# Designing a minibinder against a DUF3888 protein

The target is a DUF3888 domain-containing protein from Paenibacillus sp. NEAU-GSW1.

Target sequence: MKKTLIMLVIFGTFFSCFTDVNAKPTNDNQVNCDTLEAMFITLLNPLSVEIILERIGGQGMSYSLSDAKILDIERPEVGGFRFITTIRYNSYTGPHNPPYGIEILTYDITASGAKLLNYTHKIIN

Starting binder: MTLRERLRNPRNRRYYARQYRRKLRYFRENRDKFSPDDREQQLVHIAVYKYRPKRGLLSPRYFARFLREV

Modelled complex:
């Protein structure tokens, strides 16, 4: 199967997270950056879960979204809607027991969906 | 080779079926050791093993069906 899961990326919303350190702290309608990150990671998870569990599921390992983090977003073209996005997931065994692991996925995200560019897996002793 | 082609291989089907049964059993036996958030994530992961041989990516429709069965 060659079909890529289509994921919508809310570019303008992430851009708002980096604006205006001089903004008044009152009644600002800006979307919370932490909430946007969590929402984006949740939207992407149907693709990430397939990739990660193929790598680590046989070892009895899992991960959760609560401590996943976006490490980097690169926008290759100013004004474009392509985003090279790197996400860290933290893996564990059973109910959050060692051994632990680090799952780092890099996606190429466009209006047509997301494609995996790179995956690094490492066990933490 | 595509994901669907790999999942048609009988060895891969047996692997996913084994992972499904193992992970479901472990969850049922240890449900109370997981936080509420982790329990949801475990159920998502179990459903992925159940439906991978058949569909590939887990959809909201199949996940809702899975939750009714467990």
């Amino acid at each position: 199967m060659k079909k890529t899961l289509i994921m919508l990326v809310i570019f303008g919303t992430f851009f708002s997270c980096f604006t205006d350190v001089n903004a008044k702290p009152t009644n600002d309608n800006q979307v919370n950056c932490d909430t946007l990150e969590a929402m984006f990671i949740t939207l992407l998870n149907p693709l990430s879960v397939e990739i990660i569990l193929e790598r680590i599921g046989g070892q009895g390992m899992s991960y959760s979204l609560s401590d996943a983090k976006i490490l980097d977003i690169e926008r290759p073209e100013v004004g474009g809607f392509r985003f090279i996005t790197t996400i860290r997931y933290n893996s564990y065994t059973g109910p959050h027991n060692p051994p632990y692991g680090i799952e780092i996925l890099t996606y190429d995200i466009t209006a047509s969906g997301a494609k995996l560019l790179n995956y690094t897996h490492k066990i933490i002793n | 080779m595509t994901l669907r082609e790999r999942l048609r291989n009988p060895r891969n089907r047996r692997y996913y079926a084994r992972q499904y049964r193992r992970k479901l059993r472990y969850f049922r036996e240890n449900r109370d050791k997981f936080s509420p958030d982790d329990r949801e994530q475990q159920l998502v992961h179990i459903a992925v093993y159940k439906y991978r041989p058949k569909r590939g990516l887990l959809s909201p429709r199949y996940f809702a069906r899975f939750l009714r069965e467990v």

All structures here are computed, and every statement about binding is a prediction from a modeled interface, not a measurement.

## The central helix and its flanks

The first mutant combines T2V, Q19A, D38W and Y49M. In the binder, Asp38 hydrogen-bonds to target Ser64 and His96, Tyr49 rests on target Leu53, Gln19 grazes the target, and Thr2 is free. Predicted affinity decreases, and no reliable pose emerges. Tryptophan probably cannot replace aspartate's polar contacts, though it is not tested alone.

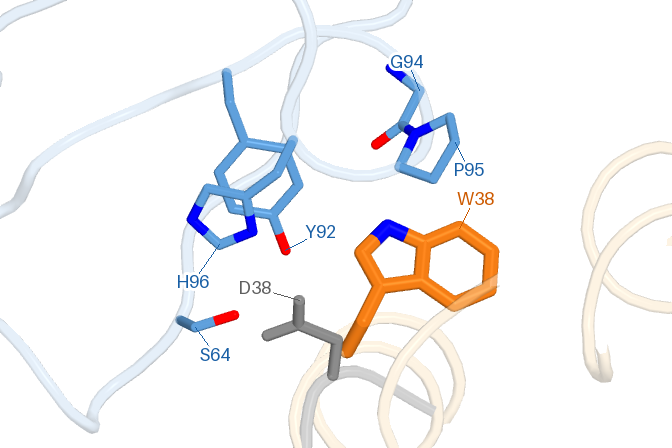
D38W overlaid on the earlier pose near target Ser64 and His96, with the old side chain gray, the new one orange and target residues blue. The close-ups each come from a single predicted structure, whose polar contacts are dashed; some don't hold up in repeat predictions, and the text doesn't count them.

R4K, V44S, L57R and L58E alter binder residues that touch target Met1, Asn45, Leu47/Glu50 and Pro46/Glu50, respectively. This mutant is expected to be a weaker binder than the start. Its placement is uncertain; charging both loop leucines may remove useful nonpolar contact.

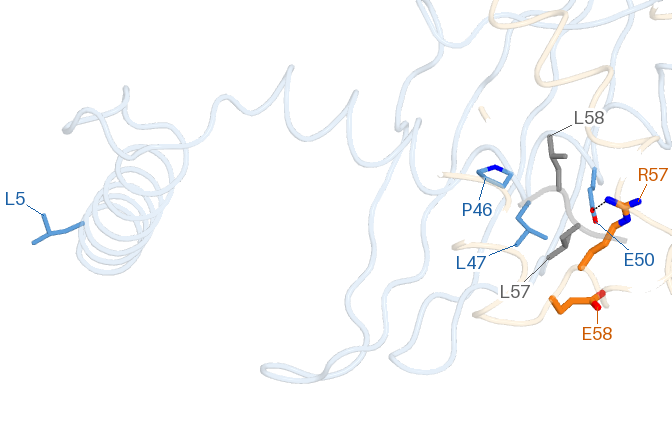
L57R and L58E with target Pro46, Leu47 and Glu50.

Next come Y26Q, D37G and R52F. Binder Tyr26 lies against target Gly94 and Pro95, Asp37 brushes target Ser66, and Arg52 forms a salt bridge with target Glu50. Predicted affinity is essentially unchanged, so the start remains the current lead. Phe52 still leans on Glu50, and binder Asn30 and Phe34 gain contacts around Pro95, perhaps offsetting the lost bridge and tyrosine ring.

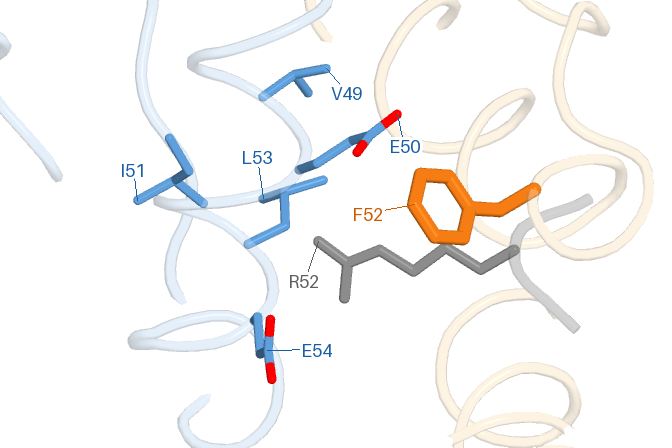
R52F with target Val49, Glu50, Leu53 and Glu54.

## The N-terminal helices and the target's strand

R4F, R6A and Q19N replace binder Arg4, against target Met1; Arg6, paired with target Glu54; and the lightly engaged Gln19. A weaker binder is expected. The model cannot place it reliably, but losing positive charge beside an acidic target helix is a plausible cause.

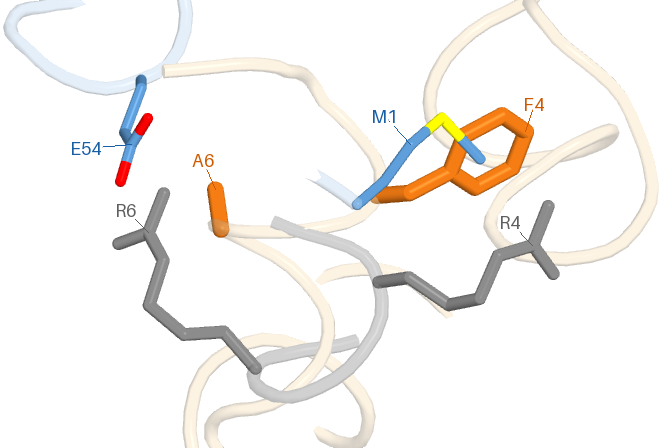
R6A and R4F overlaid on the earlier pose with target Met1 and Glu54.

Y15S, R22L and K33F all fall in the binder's second helix. Tyr15 hydrogen-bonds to the backbone of target Gly58, Arg22 skims that glycine, and Lys33 rests on target Pro95. Predicted affinity falls, with no dependable pose to explain why.

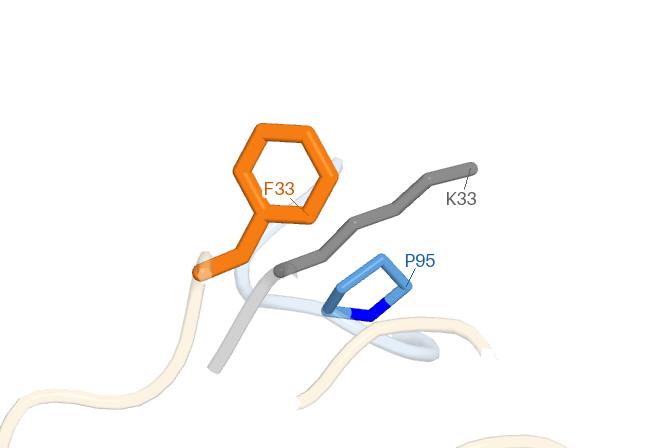
K33F with target Pro95.

In R6K, K23R and H45E, the outgoing binder residues are Arg6, bridged to target Glu54; Lys23, hydrogen-bonded to target Ser62; and His45, against target Leu53, Ser62 and Tyr63. This mutant is expected to be a much stronger binder and becomes the current lead.

Lys6 keeps the salt bridge. Arg23 holds Ser62 and also reaches the backbone of target Gly57 and Met61. Glu45 hydrogen-bonds to Ser62 and the Tyr63 backbone, while binder Gln41 now bonds to target Asn45 and Tyr63. The likely gain is complementarity along the target's strand, with arginine donating hydrogen bonds and glutamate accepting them, though their shares cannot be separated.

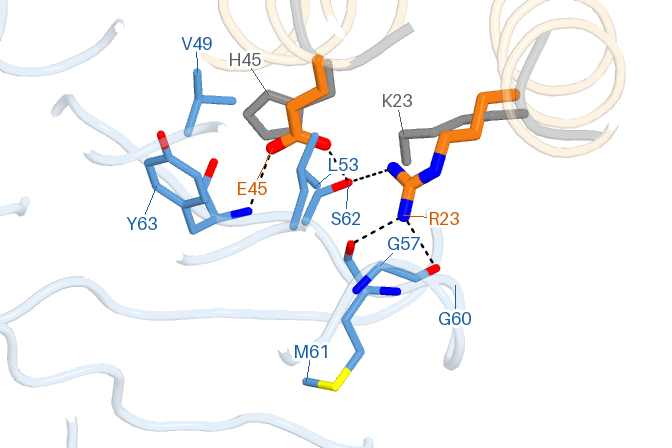
H45E and K23R with target Leu53, Gly57, Met61, Ser62 and Tyr63.

## The rim and the Pro95 loop

Q19D, R22S, R52H and L58N change the rim. Binder Arg52 pairs with target Glu50, while the others lightly touch target Gly57/Gly58, Gly60 and Pro46/Glu50. Predicted affinity drops sharply. Positions 19, 22 and 52 disengage, and binder Tyr15 loses its bond to Gly58. Since Arg52 was replaced earlier at no net cost, the accumulated losses are a likelier cause than that bridge alone.

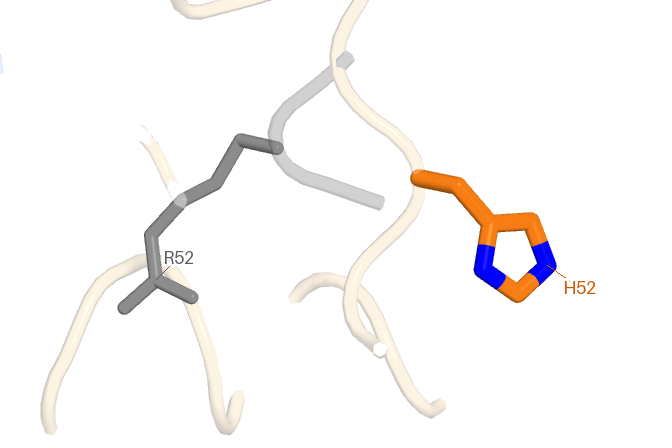
R52H with the earlier binder overlaid on the new pose, and no target residue near enough to draw.

Another mutant carries Q19L, Y26S, A47G and L67V. Binder Gln19 brushes target Gly57 and Gly58, Tyr26 covers target Gly94 and Pro95, and Ala47 and Leu67 make no lasting contact. Predicted affinity increases, making this the current lead. The new side chains explain little: Leu19 only grazes Gly58, and Ser26 leaves the interface. However, binder Leu3 now settles on target Leu53 and Glu54, and binder Arg4 pairs with target Glu50, suggesting a better-seated first helix.

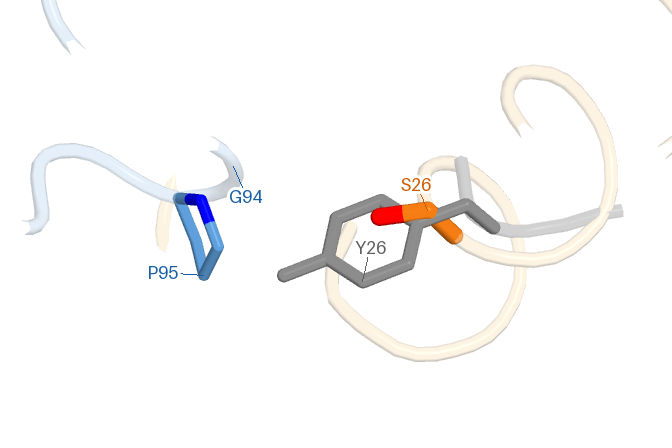
Y26S with target Gly94 and Pro95.

F34Y, D37A, Y62E and A64E follow. Of these binder residues only Phe34 steadily touches the target, at Tyr92, Pro95 and His96. A much stronger binder is expected, and all these substitutions pass into the current lead. Tyr34 preserves the ring's packing and adds a hydrogen bond to the target's Gly94 backbone. That is the most visible explanation, but it is not isolated; Ala37 just brushes target Ser66, and the glutamates stay off the interface.

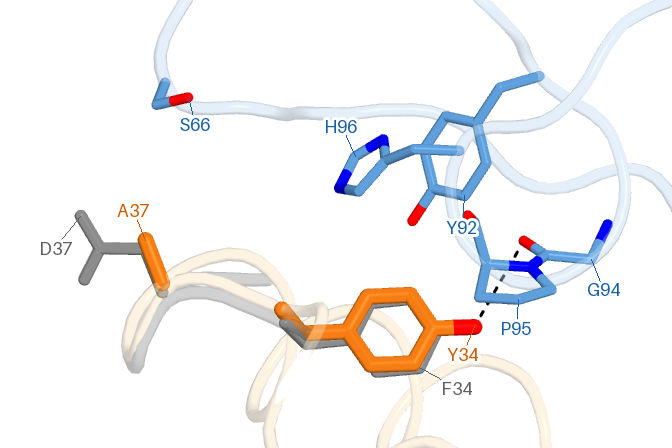
F34Y and D37A with target Ser66, Tyr92, Gly94, Pro95 and His96.

## Around Leu53 and Ser62

L3R, Y15I, K33L and L57M replace binder Leu3, on target Glu50, Leu53 and Glu54; Lys33, on target Pro95; and the marginal Tyr15 and Leu57. Predicted affinity decreases greatly. Leu33 retains Pro95, but Ile15 and Met57 disengage, Arg3 merely skims Glu50, and binder Arg4 loses its salt bridge. The first helix probably benefits from a nonpolar anchor on Leu53.

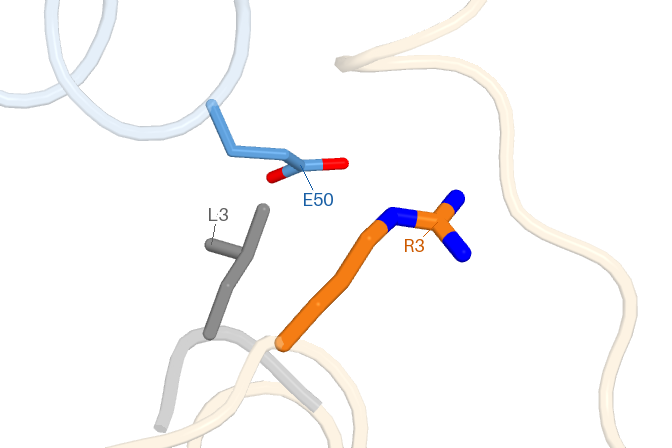
L3R beside target Glu50, with the earlier binder overlaid on the new pose.

With L19I, K33P, D38E and Q42N, the binder exchanges Leu19, near target Gly58; Lys33, on Pro95; Asp38, bonded to Ser64 and His96; and Gln42, bonded to Ser62 and Tyr92. The mutant is expected to bind far more weakly and has no trustworthy pose. Hydrogen bonds depend on reach, so lengthening one side chain and shortening another could spoil them; proline may also distort the helix end.

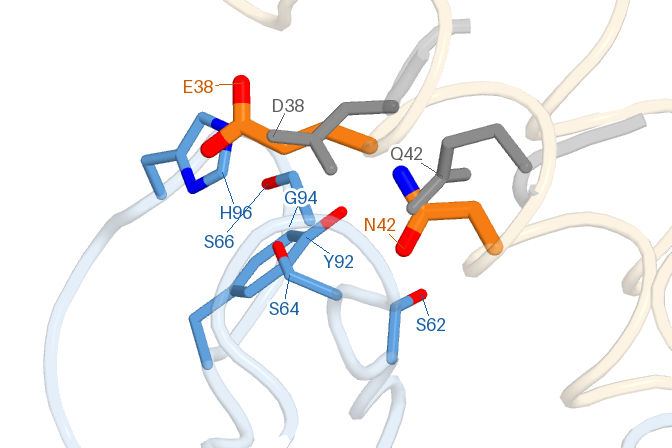
D38E and Q42N overlaid on the earlier pose with target Ser62, Ser64, Tyr92 and His96.

R23W, Y49L and G56Y affect binder Arg23, bonded to target Gly57, Met61 and Ser62; Tyr49, on target Leu53; and the unengaged Gly56. Predicted affinity falls steeply. Leu49 keeps Leu53, and Trp23 packs there too while still bonding to Ser62. But the backbone hydrogen bonds disappear, and the binder's Leu3 and Arg4 lose contacts, so added bulk seems a poor trade for arginine's donors.

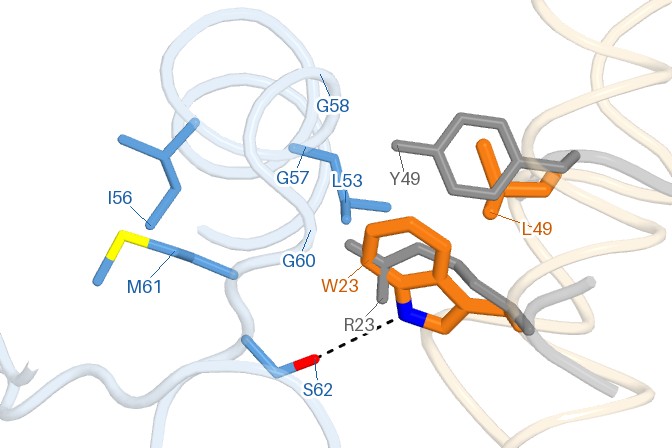
R23W and Y49L with target Leu53, Gly57, Met61 and Ser62.

Y34A, D38A, E45K and Y49I remove the binder side chains engaging, respectively, the target's Pro95 loop, Ser64/His96, Ser62/Tyr63 and Leu53. A far weaker binder is expected, and the pose is unresolved. Truncating Tyr34 and Asp38 while reversing the charge at 45 probably dismantles much of the polar network.

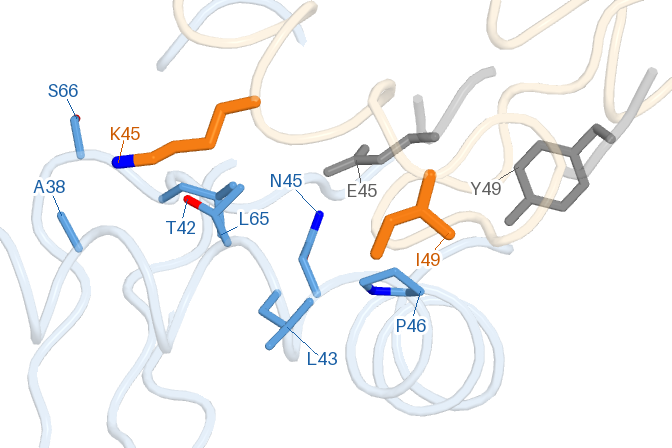
E45K and Y49I overlaid on the earlier pose, with target residues including Asn45, Pro46, Leu65 and Ser66.

R23L, K33M, A37Y and D38N change binder residues facing the target's Gly57–Ser62 stretch, Pro95, Ser66 and Ser64/His96. Predicted affinity is much lower, again without a reliable pose. Leucine cannot make arginine's side-chain hydrogen bonds and asparagine lacks aspartate's charge; either could matter.

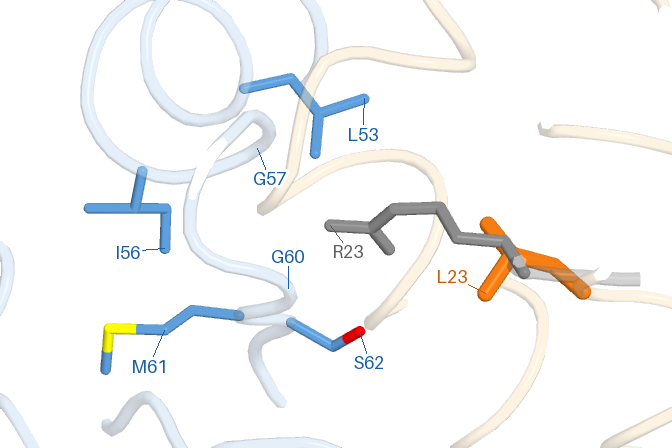
R23L overlaid on the earlier pose with target Gly57, Met61 and Ser62.

## From Tyr63 to His96

In L7A, A37E, E45F and E64R, the main binder contact involved is Glu45, bonded to target Ser62 and Tyr63. Ala37 grazes target Ser66, and Leu7 and Glu64 are unengaged. Predicted affinity decreases substantially. Phe45 packs against target Val49, Leu53, Ser62 and Tyr63 but makes no hydrogen bonds, and the first helix again loses contacts. Filling this site apparently matters less than satisfying its polar groups.

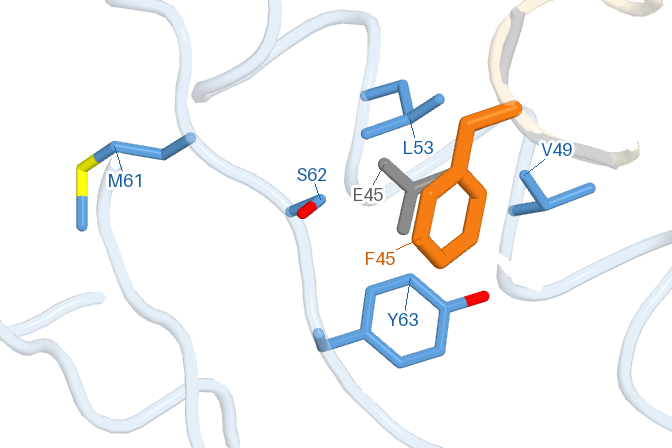
E45F with target Val49, Leu53, Ser62 and Tyr63.

L3W, Y34L, A37L and Q42V replace binder Leu3, on the target's Leu53 helix; Tyr34, bonded to Gly94; Ala37, near Ser66; and Gln42, bonded to Ser62 and Tyr92. This is expected to be a much weaker binder. Leu34 and Leu37 pack against the target, but the hydrogen bonds from 34 and 42 vanish. Trp3 retains only Glu54, and binder Arg4 loses its bridge. Nonpolar contact again seems insufficient compensation.

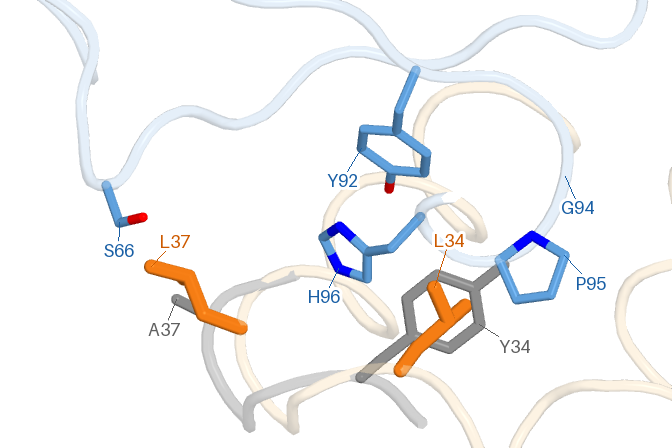
Y34L and A37L with target Ser66, Tyr92, Gly94, Pro95 and His96.

## What the target wants

The best design carries R6K, Q19L, K23R, Y26S, F34Y, D37A, H45E, A47G, Y62E, A64E and L67V. It has a confident modeled interface and much higher predicted affinity than the start.

Final binder: MTLREKLRNPRNRRYYARLYRRRLRSFRENRDKYSPADREQQLVEIGVYKYRPKRGLLSPREFERFVREV

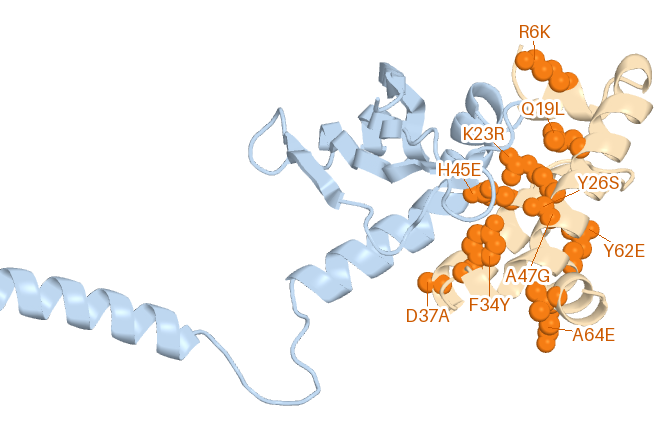
The final complex, with the target pale blue, the binder pale orange and side chains that differ from the start as orange spheres.

The predictions favor a polar center: binder Arg23 donating to the target's Gly57 and Met61 backbone, Glu45 accepting from Ser62 and the Tyr63 backbone, and Gln41, Gln42 and Asp38 bonding to Asn45/Tyr63, Ser62/Tyr92 and Ser64/His96, respectively. Binder position 34 suits an aromatic ring with a hydroxyl against the target's Pro95 loop. On the target's helix, they favor binder Leu3, Val44, Val48 and Tyr49 covering Val49 and Leu53, with a positive side chain near Glu50.

Because substitutions always came in groups, these preferences are inferences. The predictions argue against trading central hydrogen bonds for hydrophobic bulk, altering Asp38 or Gln42 even conservatively, and unseating the binder's first helix.